Side-chain replacements in a minibinder against adenine phosphoribosyltransferase

The target is adenine phosphoribosyltransferase from Actinomycetota.

Target sequence: MNIDEAVSLIRAIPDYPKPGILFQDITPLLGNGEAFTAVTDHFAQFARASTSIAGIEARGFIFASALANSMKTGFVPIRKAGKLPHAVFSQSYGLEYGTDILEIHVDAIPFAGEVLLIDDVLATGGTLDAAIQLVNRAGGSVYQILALLEIQALEGRARLAVKYPQIPVHSLVVS

Starting binder sequence: RRRDLTPAERRANRALQAELIEVLERFFPPEETAAVERLFAERGDDMTMDETREAVGAMIKRSL

Here is the predicted structure of the unmutated complex.
Amino acid sequence: MNIDEAVSLIRAIPDYPKPGILFQDITPLLGNGEAFTAVTDHFAQFARASTSIAGIEARGFIFASALANSMKTGFVPIRKAGKLPHAVFSQSYGLEYGTDILEIHVDAIPFAGEVLLIDDVLATGGTLDAAIQLVNRAGGSVYQILALLEIQALEGRARLAVKYPQIPVHSLVVS
Amino acid sequence: RRRDLTPAERRANRALQAELIEVLERFFPPEETAAVERLFAERGDDMTMDETREAVGAMIKRSL
């Protein structure tokens, strides 16, 4: 199954939750083994041979862990504050309505390790910015960002490009 | 210290709010979007574009 066929499994539900809305349900894509593999293989094309793969919770774990397993590289979780045990680096992001902190294990990345970073939604770019800083503090560097969904009106791609012009961003679905 | 928004600024902010709600409704269930929809209904006239984007970004990244 090619990537276009896999993306076509996203279910369009008319008039849900209300009239005039065409809801996009990703669940049939996730539940189809060939489609899930096709997305994972598509993402693998962006990976260097010697890569660490980091994913941001929660749904960034789905494709980050699948890709890491297929490449036999291991999966590095980046989590909200208080979720990872042991020694962590912590990085704040966004100031909207609460404590917004991500964490990574201090030993998560081999020294000078090159990191492919995955999130489920590229929104304002705040979580990706924090994750890049965590990777840098852990002694690695991010060379590629992957996202499942990009919401263009939130301008996260542009914000990341100002701060990290050398890090390419690829999104599977752009809305 | 915050200045009053002009009518043109309010119109642009409301257009962005409407655009974002349409996108969110396509990809997120109503439970996840309800808080930001309520925020726009109650305070949308007094929000800048940056505040609008940050509110939506925070909603998307908040775990259930």
């Amino acid at each position: 199954m090619n990537i276009d066929e896999a993306v076509s499994l996203i279910r369009a539900i008319p008039d849900y939750p209300k009239p005039g809305i065409l809801f996009q349900d990703i669940t049939p894509l996730l539940g189809n083994g060939e489609a899930f593999t096709a997305v994972t293989d598509h993402f693998a094309q962006f990976a260097r041979a010697s890569t660490s793969i980091a994913g941001i919770e929660a749904r960034g774990f789905i494709f980050a862990s699948a890709l890491a397993n297929s490449m036999k590289t291991g999966f590095v979780p980046i989590r909200k504050a208080g979720k990872l045990p042991h020694a962590v680096f912590s990085q704040s992001y966004g100031l909207e309505y609460g404590t917004d902190i991500l964490e990574i294990h201090v030993d998560a990345i081999p020294f000078a390790g090159e990191v492919l970073l995955i999130d489920d939604v590229l929104a304002t770019g705040g979580t990706l910015d924090a994750a890049i800083q965590l990777v840098n503090r852990a002694g690695g560097s991010v060379y590629q960002i992957l996202a499942l969904l990009e919401i263009q009106a939130l301008e996260g791609r542009a914000r990341l490009a100002v701060k990290y012009p050398q890090i390419p961003v690829h999104s599977l679905v752009v809305s | 210290r915050r200045r009053d928004l002009t009518p043109a600024e309010r119109r642009a902010n409301r257009a962005l709010q409407a655009e974002l709600i349409e996108v969110l409704e396509r990809f997120f269930p109503p439970e996840e979007t309800a808080a930001v929809e309520r925020l726009f209904a109650e305070r949308g006239d007094d929000m800048t574009m940056d505040e609008t984007r940050e509110a939506v970004g925070a909603m998307i990244k908040r775990s259930l």

All structures and binding effects described here are inferred by computation rather than measured.

1. The starting binder is the first template, meaning the best design so far, and receives two replacements: arginine 26 to isoleucine and arginine 53 to methionine. Predicted affinity is severely compromised. In the template, Arg26 on helix 1 forms a backbone-to-backbone hydrogen bond with target Gln24 and also bonds to Ser175. Binder Arg53, on helix 3, hydrogen-bonds to the backbone of target Ala153, lies against Leu154 and forms a salt bridge with Glu155. The variant cannot be placed reliably on the target. Loss of the polar side-chain interactions is a plausible cause, but the replacements cannot be judged separately, and neither is kept.

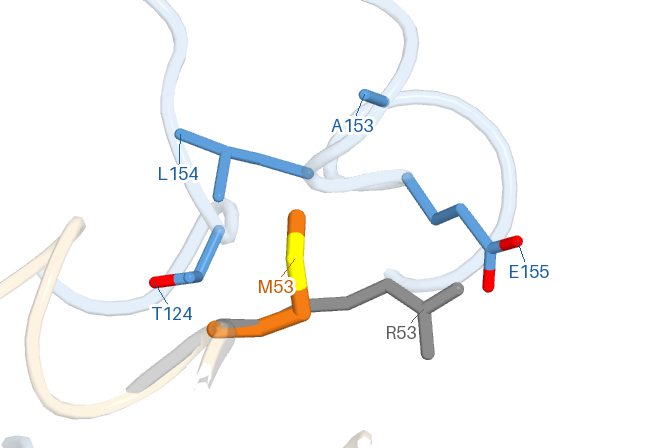
Arginine 53 to methionine, overlaid on the template's pose near target Ala153, Leu154 and Glu155, with the old side chain gray, the new one orange and target residues blue. The close-ups each come from a single predicted structure, whose polar contacts are dashed; a bond that most other predictions lack is treated as absent in the text.

2. Carrying leucine 20 to phenylalanine and glutamate 54 to methionine, the modelled complex appears far less stable than the template. Leu20 on binder helix 1 rests against target Ala153 and Leu154, while Glu54 on helix 3 pairs with the positive charge of target Arg159. No dependable binding mode emerges for the variant. The larger ring may crowd its site, and methionine cannot form the salt bridge, so either or both could be responsible. The template is retained.

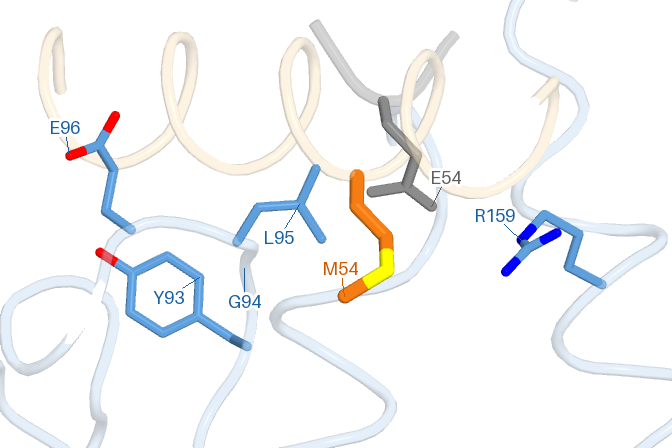
Glutamate 54 to methionine, with target Leu95, Glu96 and Arg159.

3. Applied to this binder, alanine 58 to leucine is predicted to be beneficial for binding. Ala58, on helix 3, has no persistent contact with the target, whereas leucine reaches the target loop formed by Tyr93, Gly94 and Leu95. The longer aliphatic side chain probably buries nonpolar surface that a methyl group leaves uncovered. This variant becomes the template.

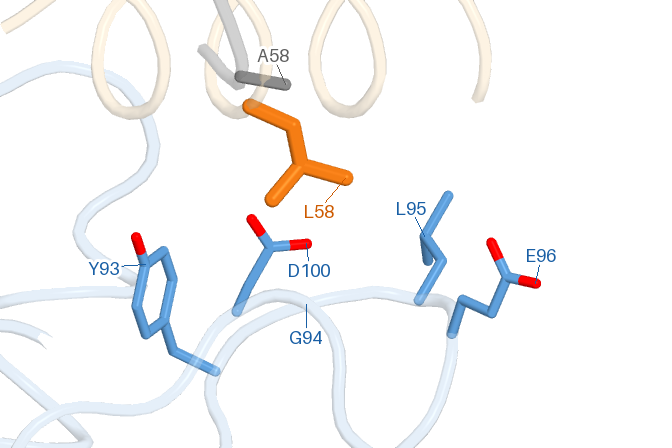
Alanine 58 to leucine, with target Tyr93, Gly94 and Leu95.

4. Taken on its own, phenylalanine 28 to lysine appears to disfavor binding strongly in the model. Phe28 lies in the loop after binder helix 1 and sits against target Val121, Leu149 and Ile151. With lysine, the binder's position on the target is uncertain. These target side chains are all hydrophobic, so the likely penalty is the loss of the ring together with the cost of bringing a charge into a nonpolar patch. Phe28 stays.

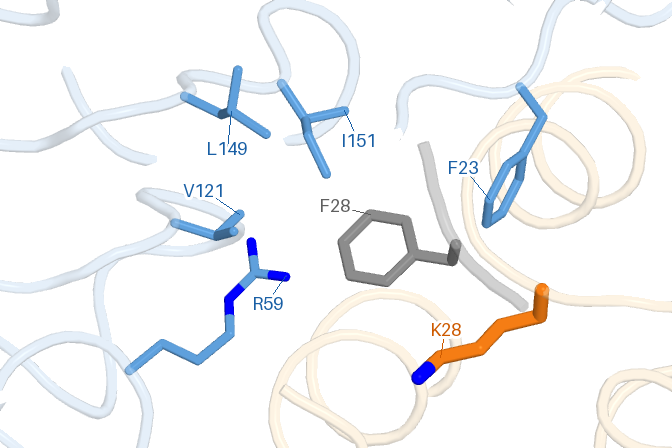
Phenylalanine 28 to lysine, with target Val121, Leu149 and Ile151.

5. When introduced into helix 3, lysine 61 to isoleucine is predicted to impair binding greatly. Lys61 forms a salt bridge with target Asp119, hydrogen-bonds to the backbone of Val121 and contacts Thr127, while its own backbone bonds to target Lys80. Isoleucine keeps that backbone bond and lies against target Lys80, Tyr93 and Thr127, but has no amino group for Asp119 or Val121. Elsewhere, binder Ile60 gains contact with target Val121, while binder Phe28 and Leu58 lose target Leu149 and Tyr93, respectively. Nonpolar contact seems a poor substitute for the lysine's polar interactions, and the replacement is dropped.

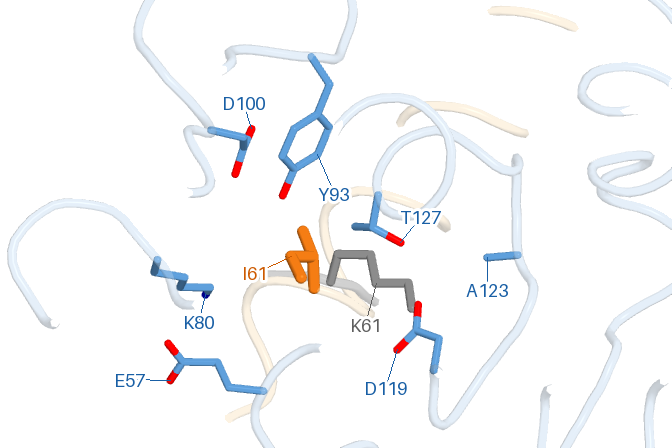
Lysine 61 to isoleucine, with target Lys80, Tyr93, Asp119 and Thr127.

6. The computed effect of glutamate 19 to phenylalanine is to weaken binding sharply. Glu19, on binder helix 1, leans on target Ala153, and the variant yields no trustworthy arrangement of the complex. A rigid aromatic ring may fit poorly beside this target helix, although the modest original contact does not explain so large an effect. The template keeps Glu19.

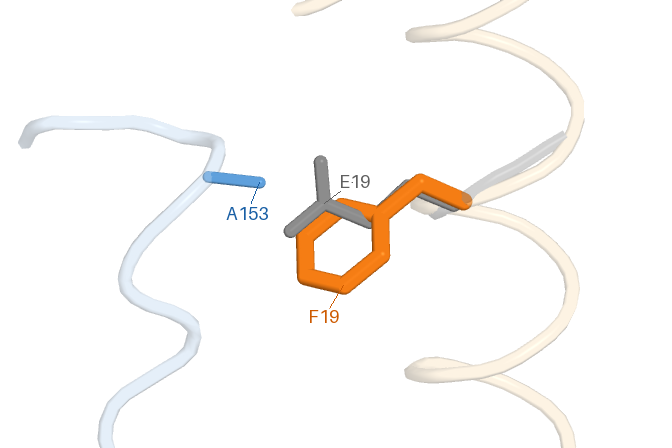
Glutamate 19 to phenylalanine, overlaid on the template's pose beside target Ala153.

7. Predicted affinity with glutamate 37 to glutamine is essentially unaltered. Glu37, on binder helix 2, forms a salt bridge with target Lys18, whereas the neutral amide finds no lasting partner. Binder Glu19 also loses its contact with target Ala153. The salt bridge apparently contributes little, as is common for ion pairs that compete with water. The template is unchanged.

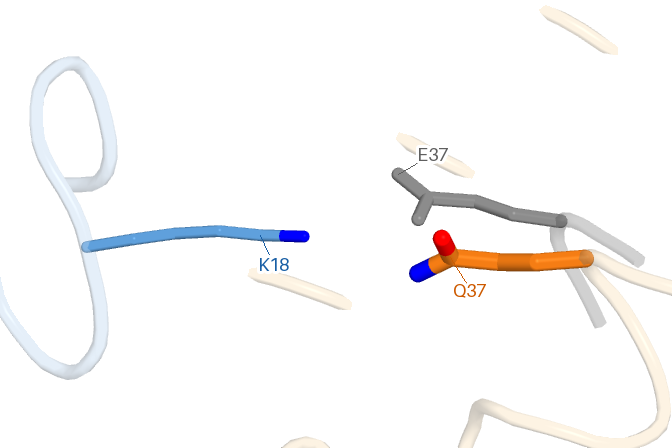
Glutamate 37 to glutamine, with target Lys18.

8. With isoleucine 60 to phenylalanine, the computed complex appears much less stable than the template. Ile60, on helix 3, only grazes target Ala123, Ile151 and Leu154, and phenylalanine makes fuller contact with Val121 and Ile151. However, binder Glu19 separates from target Ala153, binder Arg26 loses its hydrogen bond to target Ser175, and binder Glu54 loses its salt bridge to target Arg159. The ring may gain its local contacts by displacing the rest of the interface. Ile60 is retained.

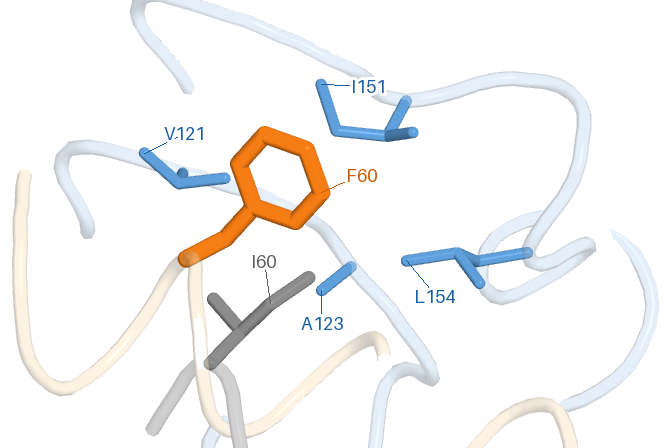
Isoleucine 60 to phenylalanine, with target Val121, Ala123, Ile151 and Leu154.

9. In this binder, arginine 62 to methionine is predicted to be highly detrimental to binding. Arg62, on helix 3, lies against target Asp100 and forms a salt bridge with it, while methionine only brushes Asp100 and Lys80. Binder Leu39 and Met47 gain contact with target Tyr97, but binder Leu20 and Leu58 lose target Ala153 and Leu95, respectively, and binder Glu51 approaches the like charge of target Glu96. The salt bridge may therefore help set the binder's position against this loop. Arg62 stays.

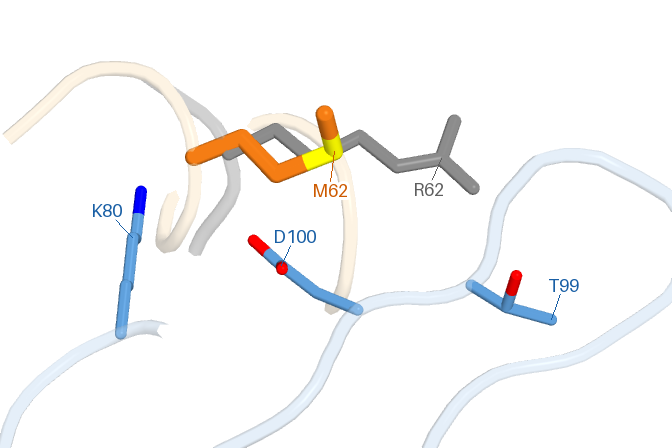
Arginine 62 to methionine, with target Lys80, Thr99 and Asp100.

10. Taken together, glutamate 9 to glutamine and leucine 64 to serine appear to favor binding in the model. Position 9, on helix 1, has no sustained target contact with either side chain. At the binder's C-terminus, Leu64 contacts target Val121, whereas serine lies only at the margin of target Glu57, Ala58 and Lys80. These contacts do not account for the gain, and it cannot be assigned to one replacement. Both are carried into the new template.

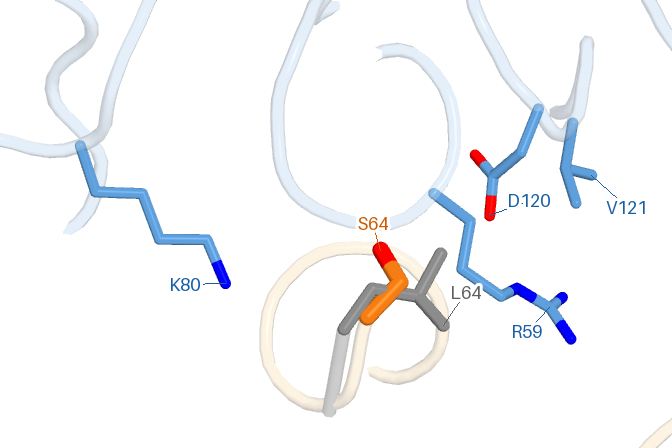
Leucine 64 to serine, with target Arg59, Lys80, Asp120 and Val121.

11. When introduced jointly, glutamate 25 to glutamine and glutamate 54 to leucine are expected to impair binding. On helix 1, Gln25 preserves the contact with target Ile21 but gives up the salt bridge to Lys18. On helix 3, Leu54 touches target Glu96 instead of Leu95 and cannot pair with Arg159, which now lies close to the like charge of binder Arg53. Removing the acids plausibly leaves these basic target residues less well compensated, though the share of each replacement is unknown. Neither is kept.

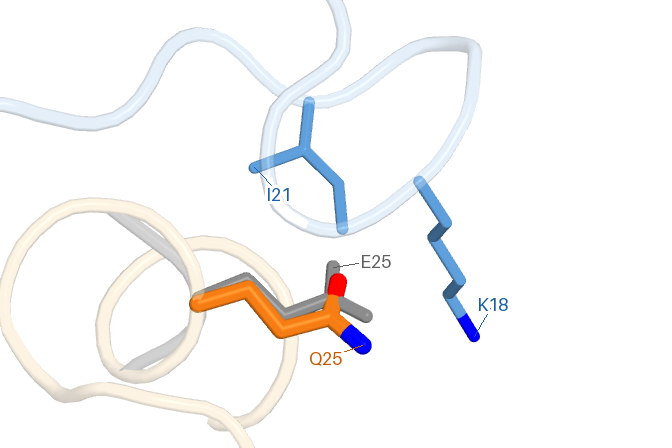
Glutamate 25 to glutamine, with target Lys18 and Ile21.

12. What threonine 52 to glutamine and serine 64 to glutamine do to predicted binding is weaken it. Position 52, on helix 3, has no regular target partner before or after, while the terminal Gln64 reaches target Asp120 and hydrogen-bonds to it. Binder Arg43 gains a hydrogen bond to target Tyr97, and binder Leu20 loses target Ala153. Binder Glu54 exchanges its salt bridge with target Arg159 for hydrogen bonds to the backbone of Leu95 and Glu96. The new bonds may not repay the lost interactions, and the template stands.

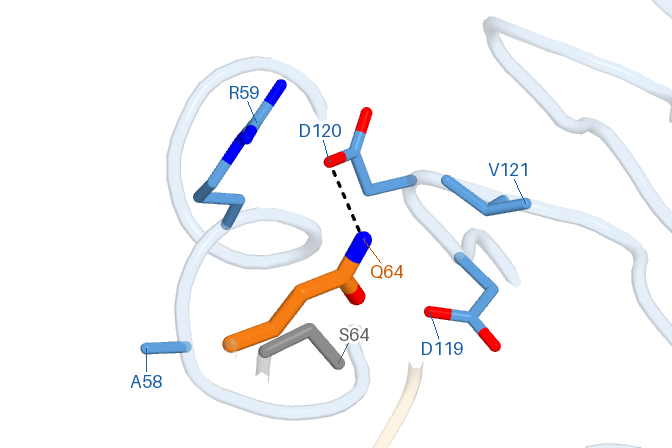
Serine 64 to glutamine, with target Arg59, Asp119, Asp120 and Val121.

13. Computed affinity with leucine 58 to asparagine is compromised. The polar side chain no longer holds helix 3 against target Tyr93, Gly94 and Leu95. Binder Lys61 now contacts Tyr93 and loses its interactions with target Asp119, Val121 and Thr127. As with alanine at this position, the target loop is left without its nonpolar partner, and here the disturbance seems to spread to the nearby lysine. Leu58 is retained.

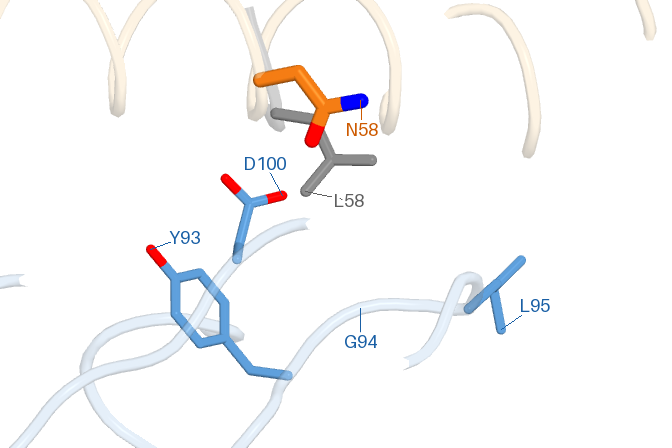
Leucine 58 to asparagine, with target Tyr93, Gly94 and Leu95.

14. Carrying proline 30 to tryptophan and lysine 61 to histidine, the modelled complex appears less stable than the template. On helix 2, tryptophan contacts target Pro17, as proline does. His61 keeps the backbone bond to target Lys80, sits against Lys80, Tyr93 and Thr127, and hydrogen-bonds to Tyr93. Binder Ser64 also gains a backbone hydrogen bond to Lys80. However, the shorter, largely neutral histidine lacks the lysine's links to target Asp119 and Val121. That loss would agree with variant 5, although an effect of Trp30 cannot be excluded. Both replacements are dropped.

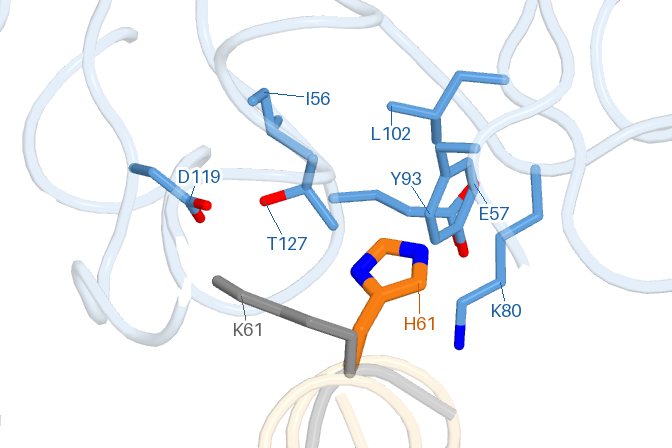
Lysine 61 to histidine, with target Lys80, Tyr93, Asp119 and Thr127.

15. Applied together, phenylalanine 28 to isoleucine and lysine 61 to isoleucine are predicted to be severely detrimental to binding. The variant has no well-defined placement, so only the original contacts are known: binder Phe28 covers target Val121, Leu149 and Ile151, and binder Lys61 engages target Asp119 and the Val121 backbone. Ile61 alone is strongly unfavorable in variant 5 and could suffice here, which leaves open whether the loop tolerates a smaller hydrophobic residue at position 28. The template is unchanged.

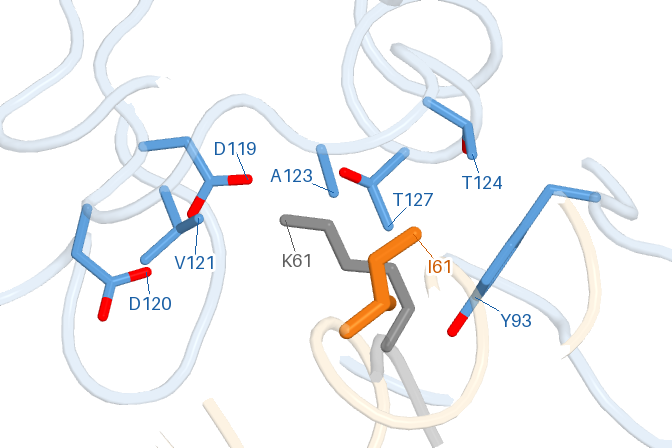
Lysine 61 to isoleucine, with target Tyr93, Asp119, Val121 and Thr127.

16. On its own, phenylalanine 27 to glutamine is computed to disfavor binding strongly. Phe27, at the end of binder helix 1, spans target Gln24, Leu149, Val173 and Ser175, all on strands. Glutamine retains only Gln24 and Leu149, and binder Arg26 loses its hydrogen bond to Ser175. Target Arg159 pairs with binder Asp50 instead of Glu54 and comes close to binder Arg53, while Glu54 bonds to the backbone of target Leu95. A broad ring probably covers the strands better than a flexible amide and helps seat the whole binder. Phe27 stays.

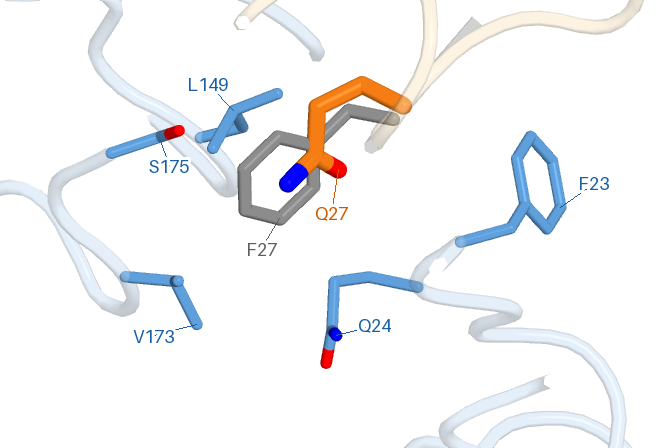
Phenylalanine 27 to glutamine, with target Gln24, Leu149, Val173 and Ser175.

17. When introduced into helix 2, glutamate 32 to leucine improves predicted binding. Neither side chain makes a persistent contact with the target. Elsewhere, binder Ser64 gains a backbone hydrogen bond to target Lys80, and binder Leu20 loses contact with target Ala153. The contacts offer no clear explanation, though an indirect effect on the binder's fold or charge is possible. This variant becomes the template.

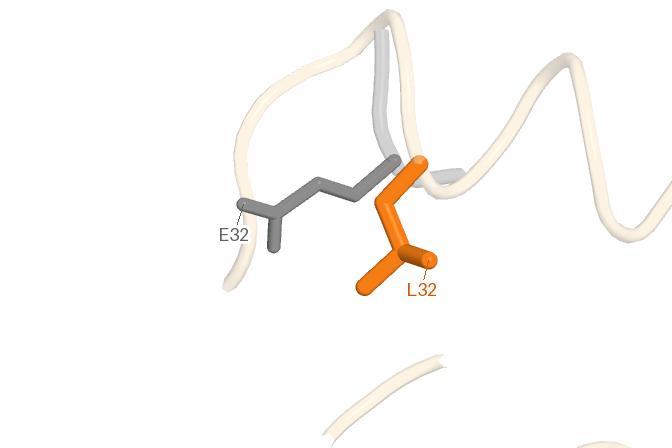
Glutamate 32 to leucine, with no target residue near enough to be shown.

18. The expected effect of phenylalanine 27 to tyrosine is to leave binding about as it is. Tyrosine preserves the ring's contacts with target Gln24, Leu149 and Ser175 and adds Val173, while binder Arg26 settles against target Gln24. Set beside the glutamine variant, this suggests that the aromatic ring is what matters at the end of helix 1, and that a hydroxyl is tolerated without clear benefit. The template keeps Phe27.

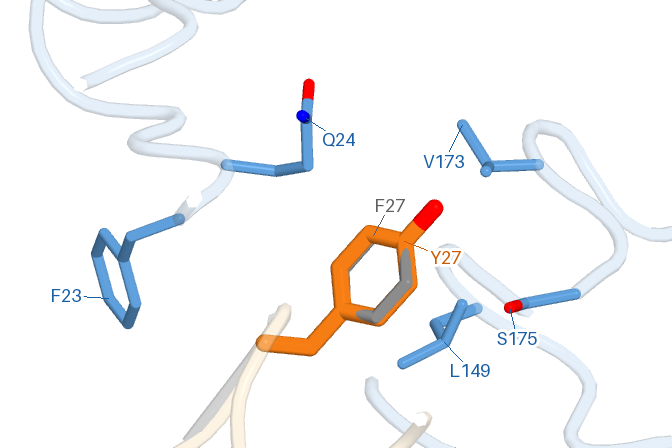
Phenylalanine 27 to tyrosine, with target Gln24, Leu149, Val173 and Ser175.

The best design overall is variant 17, which combines alanine 58 to leucine, glutamate 9 to glutamine, leucine 64 to serine and glutamate 32 to leucine. Its predicted binding is far better than that of the starting binder, and its interface is modelled with confidence.

Final binder sequence: RRRDLTPAQRRANRALQAELIEVLERFFPPELTAAVERLFAERGDDMTMDETREAVGLMIKRSS

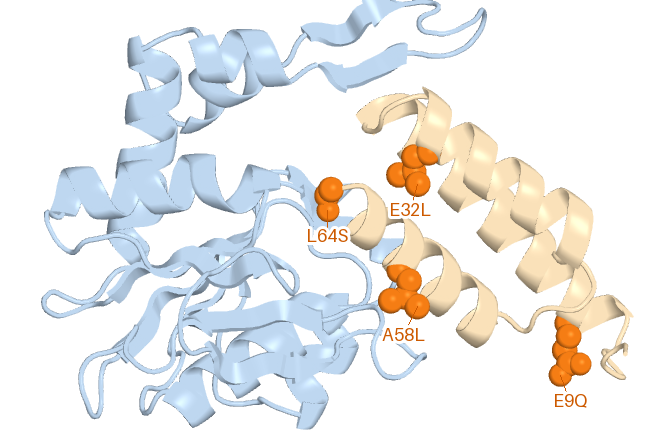
The whole final complex, with the target pale blue, the binder pale orange and the side chains that differ from the start as orange spheres.

Against this target, the predictions favor hydrophobic anchors combined with specific charge pairs. They favor an aromatic ring at binder position 27, either phenylalanine or tyrosine, over the target strands around Leu149, and phenylalanine at 28 against target Val121, Leu149 and Ile151. On helix 3, they favor leucine at 58 for the target loop from Tyr93 to Leu95, lysine at 61 for target Asp119 and the Val121 backbone, and arginine at 62 for target Asp100. Keeping binder Leu20, Arg26, Arg53 and Glu54, which meet target Leu154, Gln24, Glu155 and Arg159, respectively, is also favored, though only on the evidence of paired replacements. Binder Leu32, and Gln9 together with Ser64, are preferred for reasons the contacts leave unclear.

The predictions disfavor glutamine at binder position 27, lysine at 28 and asparagine at 58, all of which put polar groups in place of hydrophobic anchors. They also disfavor phenylalanine at 19 or 60 and removal of the positive charge at 61 or 62, whereas the salt bridge from position 37 appears dispensable. A replacement that adds local contact while disrupting the salt bridges of helix 3 is predicted to be a poor trade.